# Designing a minibinder against ribonuclease VapC

Target, VapC from Comamonadaceae: MASPRRQSSHRPPGKDGHVVLVDTHIISELMRRNPDPKVMEWFGRTPSIAVSVVTVDEIVYELSRRAMQPLRQRFDEFLVNIQILDLDYRIARRAGELRGALAAHGIVRHPSDMHIAATAQVHALTLVTRNVREFENCGIPLLNPYGG

Starting binder, 72 residues: DRRFFFLLVKLSHIIAEFREARREGRLDEVFRDPGNRDIVEEISEAYDELKRRGFRFSDEEERDIREIMRLQ

The two are predicted to dock like this:
Amino acid sequence: MASPRRQSSHRPPGKDGHVVLVDTHIISELMRRNPDPKVMEWFGRTPSIAVSVVTVDEIVYELSRRAMQPLRQRFDEFLVNIQILDLDYRIARRAGELRGALAAHGIVRHPSDMHIAATAQVHALTLVTRNVREFENCGIPLLNPYGG
Amino acid sequence: DRRFFFLLVKLSHIIAEFREARREGRLDEVFRDPGNRDIVEEISEAYDELKRRGFRFSDEEERDIREIMRLQ
């Protein structure tokens, strides 16, 4: 069932524990000419996905700076059918807390990764990523569709 | 339909490659790649079904697809 265009706060029935947050690397894989078959299979079985606006930024940047206009059209169509989660005040505050707490223990993470982790945490979503080590200390469920 | 998503992504890669090759006078090189030929064949077989299901190609995409299918 297609949801209305993005709504970042109170949503109609249909959002449940089956929605997963997908990181930028996984979206990049789905947009390759020959994606990893395990990622393709995972995507085919996954009914509802969400992405952070951070991922939208990164994908649109890459497709825009190259001569990849037909792929931009595919990405725009892809976005119509998924949830796009904003970086609101709650998520930004939580991302700073996560990054600061990790830094206090000597673990330095990129701000964009902490924005994505905080998005998953605030929305109580599993994060789908290949880079499970980058997120293992963030207290969120992780899924690696590559099967590793 | 998730199956059609991956097919359409592959088509978009070929259209991008085709447009560059056309601009540079290298169209024959697009079809030397067996993987490109396989994708074009798959698209050709699914084309009517994609349109019946309501997927809409732009006028420019339609021209590119027709030219790609003709050169196959």
């Amino acid at each position: 069932m297609a949801s209305p265009r993005r709504q970042s706060s109170h949503r109609p029935p249909g959002k449940d524990g089956h929605v997963v947050l997908v990181d930028t690397h996984i979206i990049s894989e789905l947009m390759r000419r020959n994606p990893d078959p395990k990622v393709m299979e995972w995507f085919g079985r996954t009914p509802s996905i969400a992405v952070s606006v951070v991922t939208v930024d990164e994908i649109v940047y890459e497709l825009s700076r190259r001569a990849m206009q037909p792929l931009r059209q595919r990405f725009d169509e892809f976005l119509v059918n998924i949830q796009i989660l904003d970086l609101d005040y709650r998520i930004a505050r939580r991302a700073g807390e996560l990054r600061g707490a990790l830094a206090a223990h000597g673990i330095v993470r990129h701000p964009s990764d902490m924005h994505i982790a905080a998005t998953a945490q605030v929305h109580a979503l599993t994060l789908v990523t290949r880079n499970v080590r980058e997120f293992e200390n963030c207290g969120i469920p992780l899924l690696n569709p590559y099967g590793g | 339909d998730r199956r059609f998503f991956f097919l359409l992504v592959k088509l978009s890669h070929i259209i991008a490659e085709f447009r560059e090759a056309r601009r540079e006078g290298r169209l024959d090189e697009v079809f030397r790649d067996p993987g490109n030929r396989d994708i074009v064949e798959e698209i050709s077989e699914a084309y009517d079904e994609l349109k019946r299901r309501g997927f809409r190609f732009s006028d420019e995409e339609e021209r590119d697809i027709r030219e790609i299918m003709r050169l196959q």

The target site includes hydrophobic L30, M31, P35, M40, F43, P70, L71 and F78, alongside charged R33, R74 and E77. The binder meets it mainly through helix 1. All structures and binding effects here are computed, and none has been tested experimentally.

Each trial is compared with the working design, the best so far. Substituted residues belong to the binder, and their contact partners to the target.

## Trial 1: K10Q, S12A

K10 grazes R33 and N34. S12 packs against P70, L71 and R74, hydrogen-bonding to R74 and the P70 backbone. How do glutamine and alanine compare?

Prediction: The pair is disfavored. Q10 bonds to the R32 and R33 backbone, but A12 lacks serine's hydrogen bonds, and binder E61 loses its R74 salt bridge. Neither substitution can be blamed individually.

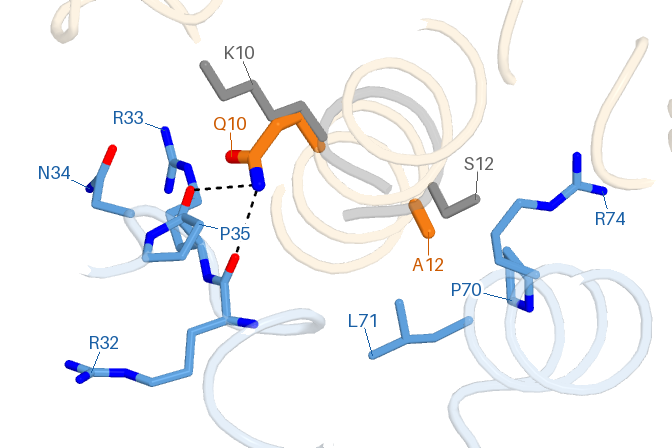
S12A and K10Q near target R32, R33, P70 and R74, with old side chains gray, new ones orange and target residues blue. Throughout, dashed lines are the polar contacts of just the one model drawn; a bond that most other predictions lack is treated as absent in the text.

## Trial 2: R2M, L8R, F57L

R2 hydrogen-bonds to the backbone of F43, T46 and P47. L8 rests on R74, while F57 has no lasting contact. What does moving the positive charge do?

Prediction: The variant ranks worse. M2 packs without those bonds, and R8 pairs with E77 but sits near R74. Lost bonding and charge repulsion may both contribute.

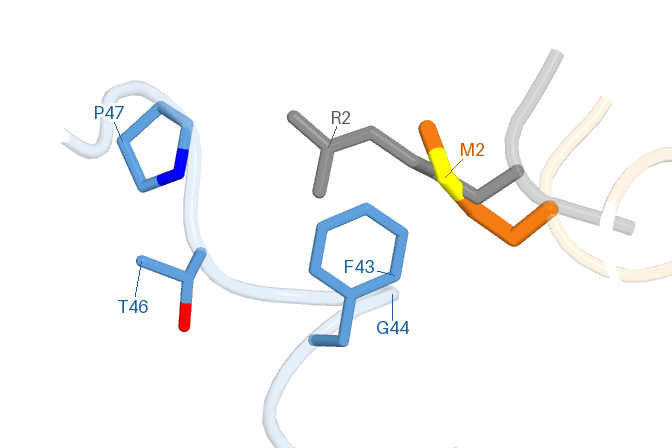
R2M beside target F43, G44, T46 and P47.

## Trial 3: I39V, F55M, E61Q

I39 brushes R33, loop residue F55 lies against R74 and E77, and helix 4's E61 forms a salt bridge with R74. What follows from replacing them?

Prediction: The calculation strongly disfavors this set and finds no reliable placement. Removing both a ring and a charge beside R74 is a possible cause.

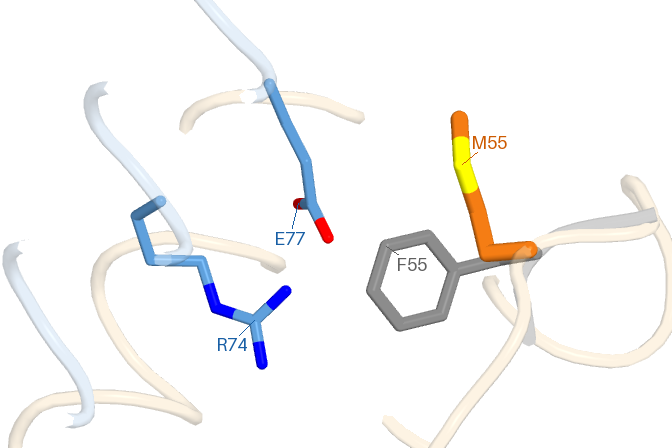
F55M near target R74 and E77, overlaid on the working design's pose.

## Trial 4: S12Q, E17L, F55Y, E61Y

S12 sits against P70, L71 and R74, and F55 against R74 and E77. E17 and E61 pair with R33 and R74, respectively. How does this combination fare?

Prediction: It ranks far worse, with its binding mode uncertain. Losing the acidic partners or crowding position 12 could be responsible.

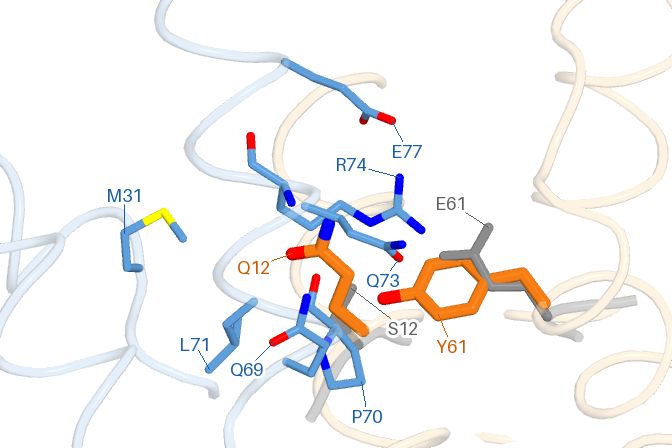
S12Q and E61Y near target P70, L71 and R74, overlaid on the working design's pose.

## Trial 5: F6Y, S12T

F6 nestles among L30, P35, M40 and F43, and S12 bonds to P70 and R74. What do an added hydroxyl and methyl do?

Prediction: The binder is predicted to bind worse. Y6 retains only M40. T12 loses the P70 bond, and binder I15 and A16 leave P70, suggesting that threonine's branch displaces the helix.

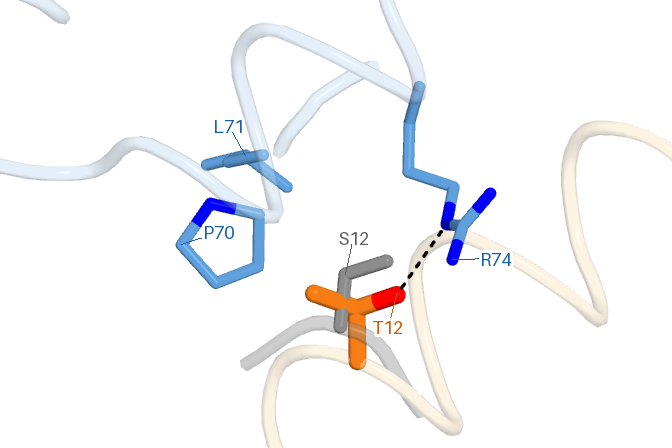
T12 replacing S12 beside target P70, L71 and R74.

## Trial 6: S12A, F55Y

S12 hydrogen-bonds to P70 and R74, while F55 only packs against R74 and E77. What if position 12 loses a hydroxyl and position 55 gains one?

Prediction: The pair is favored and enters the working design. A12 still packs against P70 and L71, Y55 hydrogen-bonds to R74, and binder K10 bonds to N34. Tyrosine may compensate for serine's lost bond to R74. Both substitutions appeared in poorer variants, so context seems important.

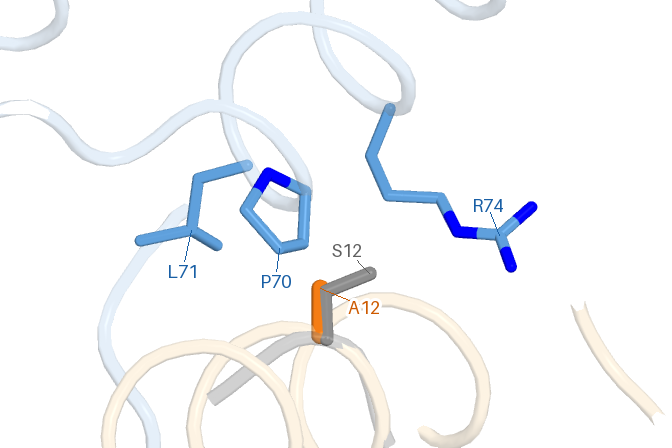
S12A beside target P70, L71 and R74.

## Trial 7: V9W, K10L

V9 touches M31, and K10 hydrogen-bonds to N34. What happens with more hydrophobic bulk here?

Prediction: The change is predicted to be severely damaging, leaving no dependable pose. Tryptophan may overfill valine's space, and leucine's side chain cannot hydrogen-bond.

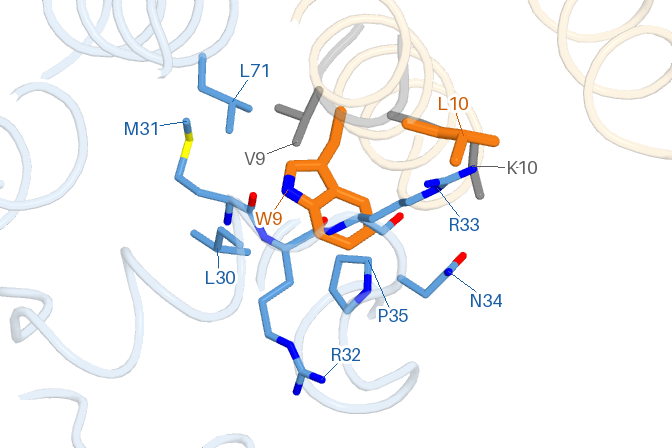
V9W and K10L near target M31 and N34, overlaid on the working design's pose.

## Trial 8: L8A, R19Q, S58P

In helix 1, L8 contacts R74 and R19 contacts P70. Loop residue S58 has no steady partner. How do these replacements rank?

Prediction: They rank better and are carried forward. A8's backbone bonds to R74, Q19 stays on P70, and P58 meets Q73. Binder A12 gains R74 packing and Y55 bonds to E77, although K10 releases N34. Trimming position 8 may let R74 settle closer.

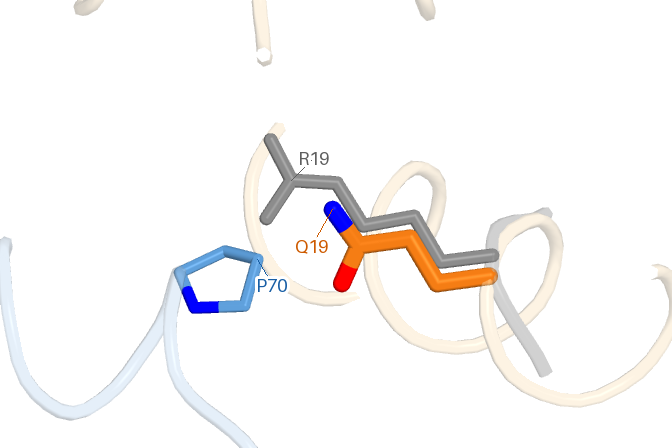
R19Q beside target P70.

## Trial 9: V9I, L11K, R23Y, E61Q

V9 packs against M31 and R74, and E61 pairs with R74. L11 and R23 only skim R74 and A67, respectively. What is the combined effect?

Prediction: Much weaker binding is expected. I9 adds L71 contact, but binder A8 and A12 lose R74, and Q61 bonds to Q73 instead. K11 and Y23 find no stable partners. Disruption around R74 is a likely explanation.

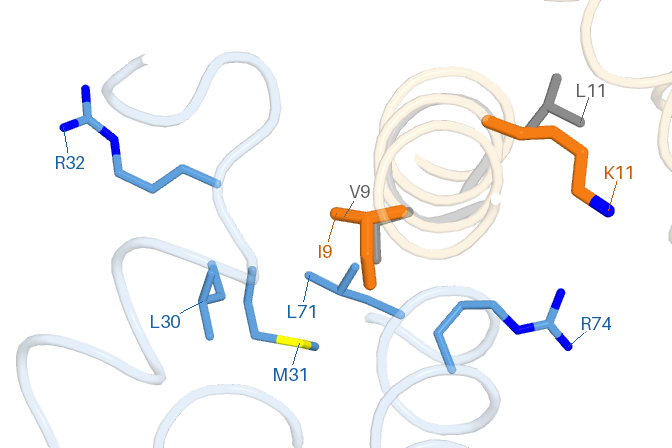
V9I and L11K near target M31, L71 and R74.

## Trial 10: R2Y, F5I, Q19F, Y55H

R2 bonds to the backbone around T46, and F5 packs among L30, M31, F43 and F78. Q19 touches P70, and Y55 bonds to R74 and E77. How does redistributing the rings work out?

Prediction: The variant is strongly disfavored. Y2 reaches F78, I5 shifts toward R74 and E77, F19 loses P70, and H55 loses E77. Helix 1 appears to slip, possibly because isoleucine cannot fill phenylalanine's place.

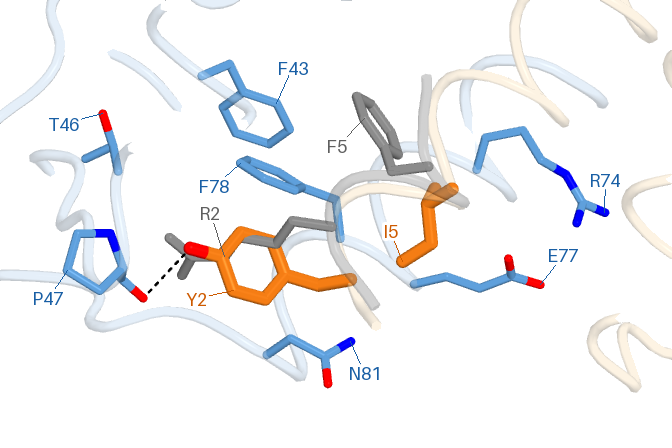
R2Y and F5I near target F43, R74 and F78, with the old binder overlaid on the new pose.

## Trial 11: F5A, A16V, P58S, E61D

F5 covers the patch around M31, A16 touches P70, P58 touches Q73, and E61 pairs with R74. What does resizing them do?

Prediction: The design ranks far worse and cannot be placed confidently. Alanine probably leaves a hydrophobic gap, and aspartate may fall short of R74.

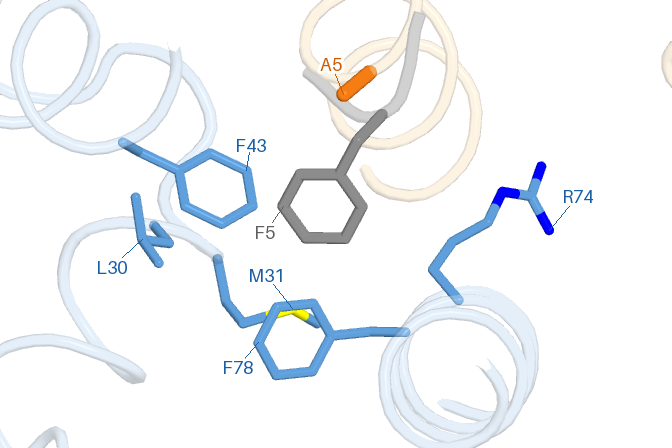
F5A near target L30, M31, F43 and F78, overlaid on the working design's pose.

## Trial 12: R2K, R63E

R2 bonds to the backbone of F43, T46 and P47, while helix 4's R63 makes no regular contact. How do lysine and glutamate compare?

Prediction: Both are tolerated, with little change in rank, and neither is kept. K2 preserves the F43 and T46 bonds, suggesting that either long, positive donor suits this spot.

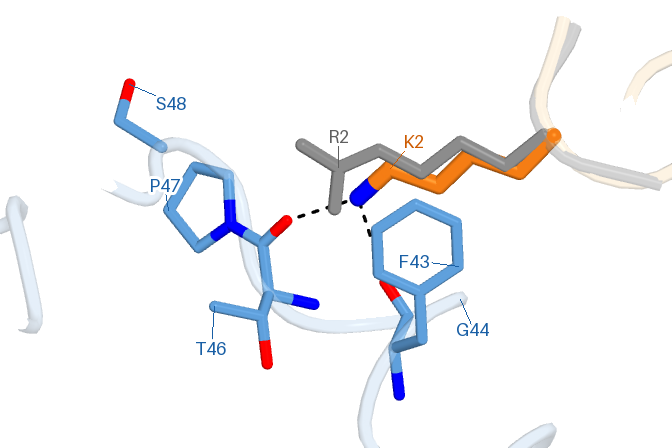
R2K beside target F43, T46 and P47.

## Trial 13: R2D, F57M

R2 donates hydrogen bonds around T46, and F57 scarcely reaches R74. What follows from a charge reversal and a lost ring?

Prediction: The calculation disfavors the pair. D2 only touches G44, and M57 has no consistent contact. Aspartate's inability to donate to backbone carbonyls plausibly explains the decline.

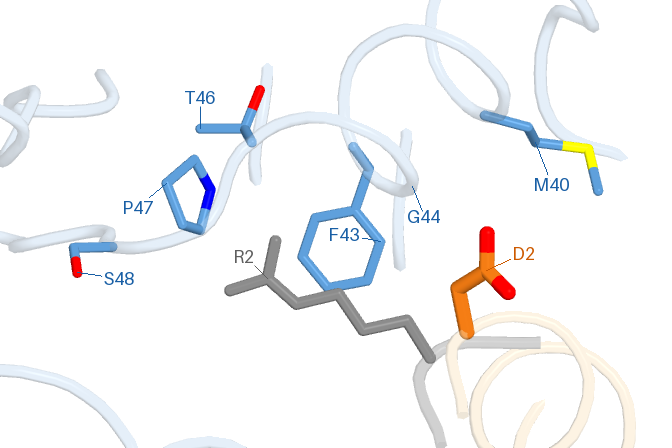
R2D near target F43, G44 and T46.

## Trial 14: F4T, F6Y, A16V, A46L

F6 contacts L30, P35, M40 and F43, and A16 contacts P70. F4 and A46 lack steady target partners. How does this set fare?

Prediction: It is predicted to be advantageous and joins the working design. Y6 keeps phenylalanine's contacts this time, while V16 spans M68, P70 and L71. Binder K10 regains N34 and R2 releases P47. Valine's broader packing may help, but no trial isolates it.

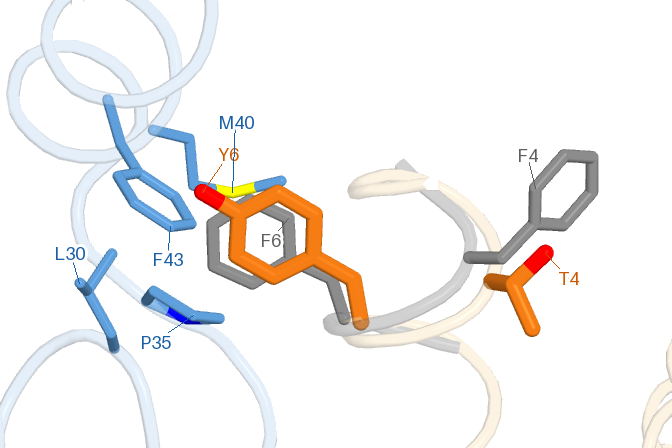
F6Y and F4T, with target L30, P35, M40 and F43.

## Trial 15: E45S, Q72L

Neither helix 3's E45 nor terminal Q72 holds a target contact. Does replacing them matter?

Prediction: The change is roughly neutral and is not retained. Both new residues also lack lasting contacts, which fits the result.

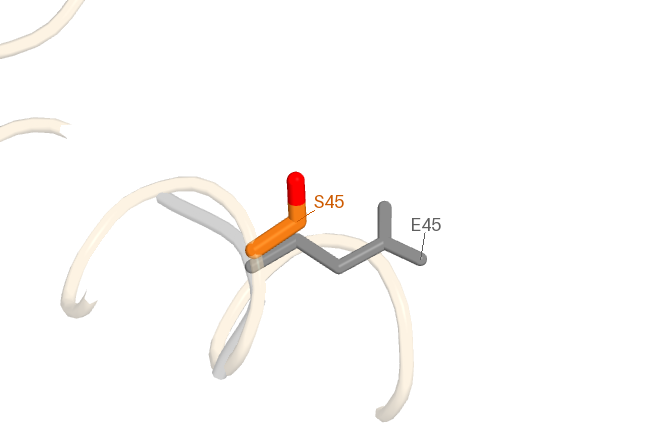
E45S, with no target residue close enough to draw.

## Trial 16: V9R, E61V

V9 packs against M31 and R74, and E61 pairs with R74. What do arginine and valine do here?

Prediction: Far worse binding is predicted, with no trustworthy pose. Adding a positive charge near R74 while removing its acidic partner is probably unfavorable.

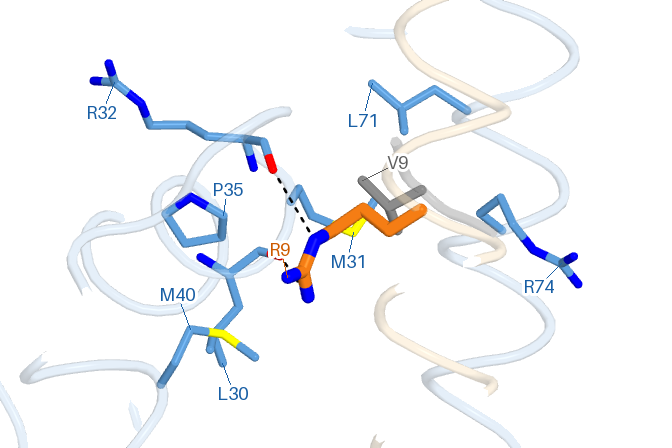
V9R near target M31, L71 and R74, overlaid on the working design's pose.

## The resulting design

The best design comes from trial 14 and carries F4T, F6Y, L8A, S12A, A16V, R19Q, A46L, F55Y and S58P. It ranks far better than the start, with a confidently modeled interface.

Final binder: DRRTFYLAVKLAHIIVEFQEARREGRLDEVFRDPGNRDIVEEISELYDELKRRGYRFPDEEERDIREIMRLQ

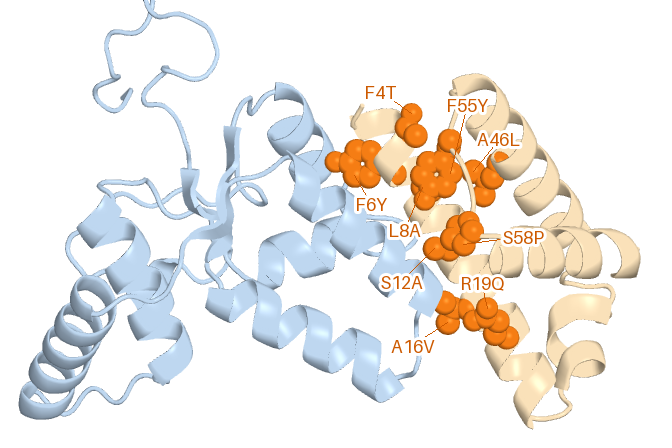
The final complex, with the target pale blue, the binder pale orange and substituted side chains as orange spheres.

## What this target wants

The predictions favor aromatic rings at binder positions 5 and 6 over the target's hydrophobic patch, with compact A8, V9, A12 and V16 along helix 1. Binder position 2 suits arginine or lysine, which bond to the target backbone. Binder H13 and E17 engage target R33, while binder Y55 and E61 hold target R74.

The calculations discourage enlarging binder positions 9 or 12, shrinking F5, adding positive charge near target R74, or replacing E61. Every E61 variant ranks far worse, but each carries other substitutions too, so these preferences remain inferences from combined changes.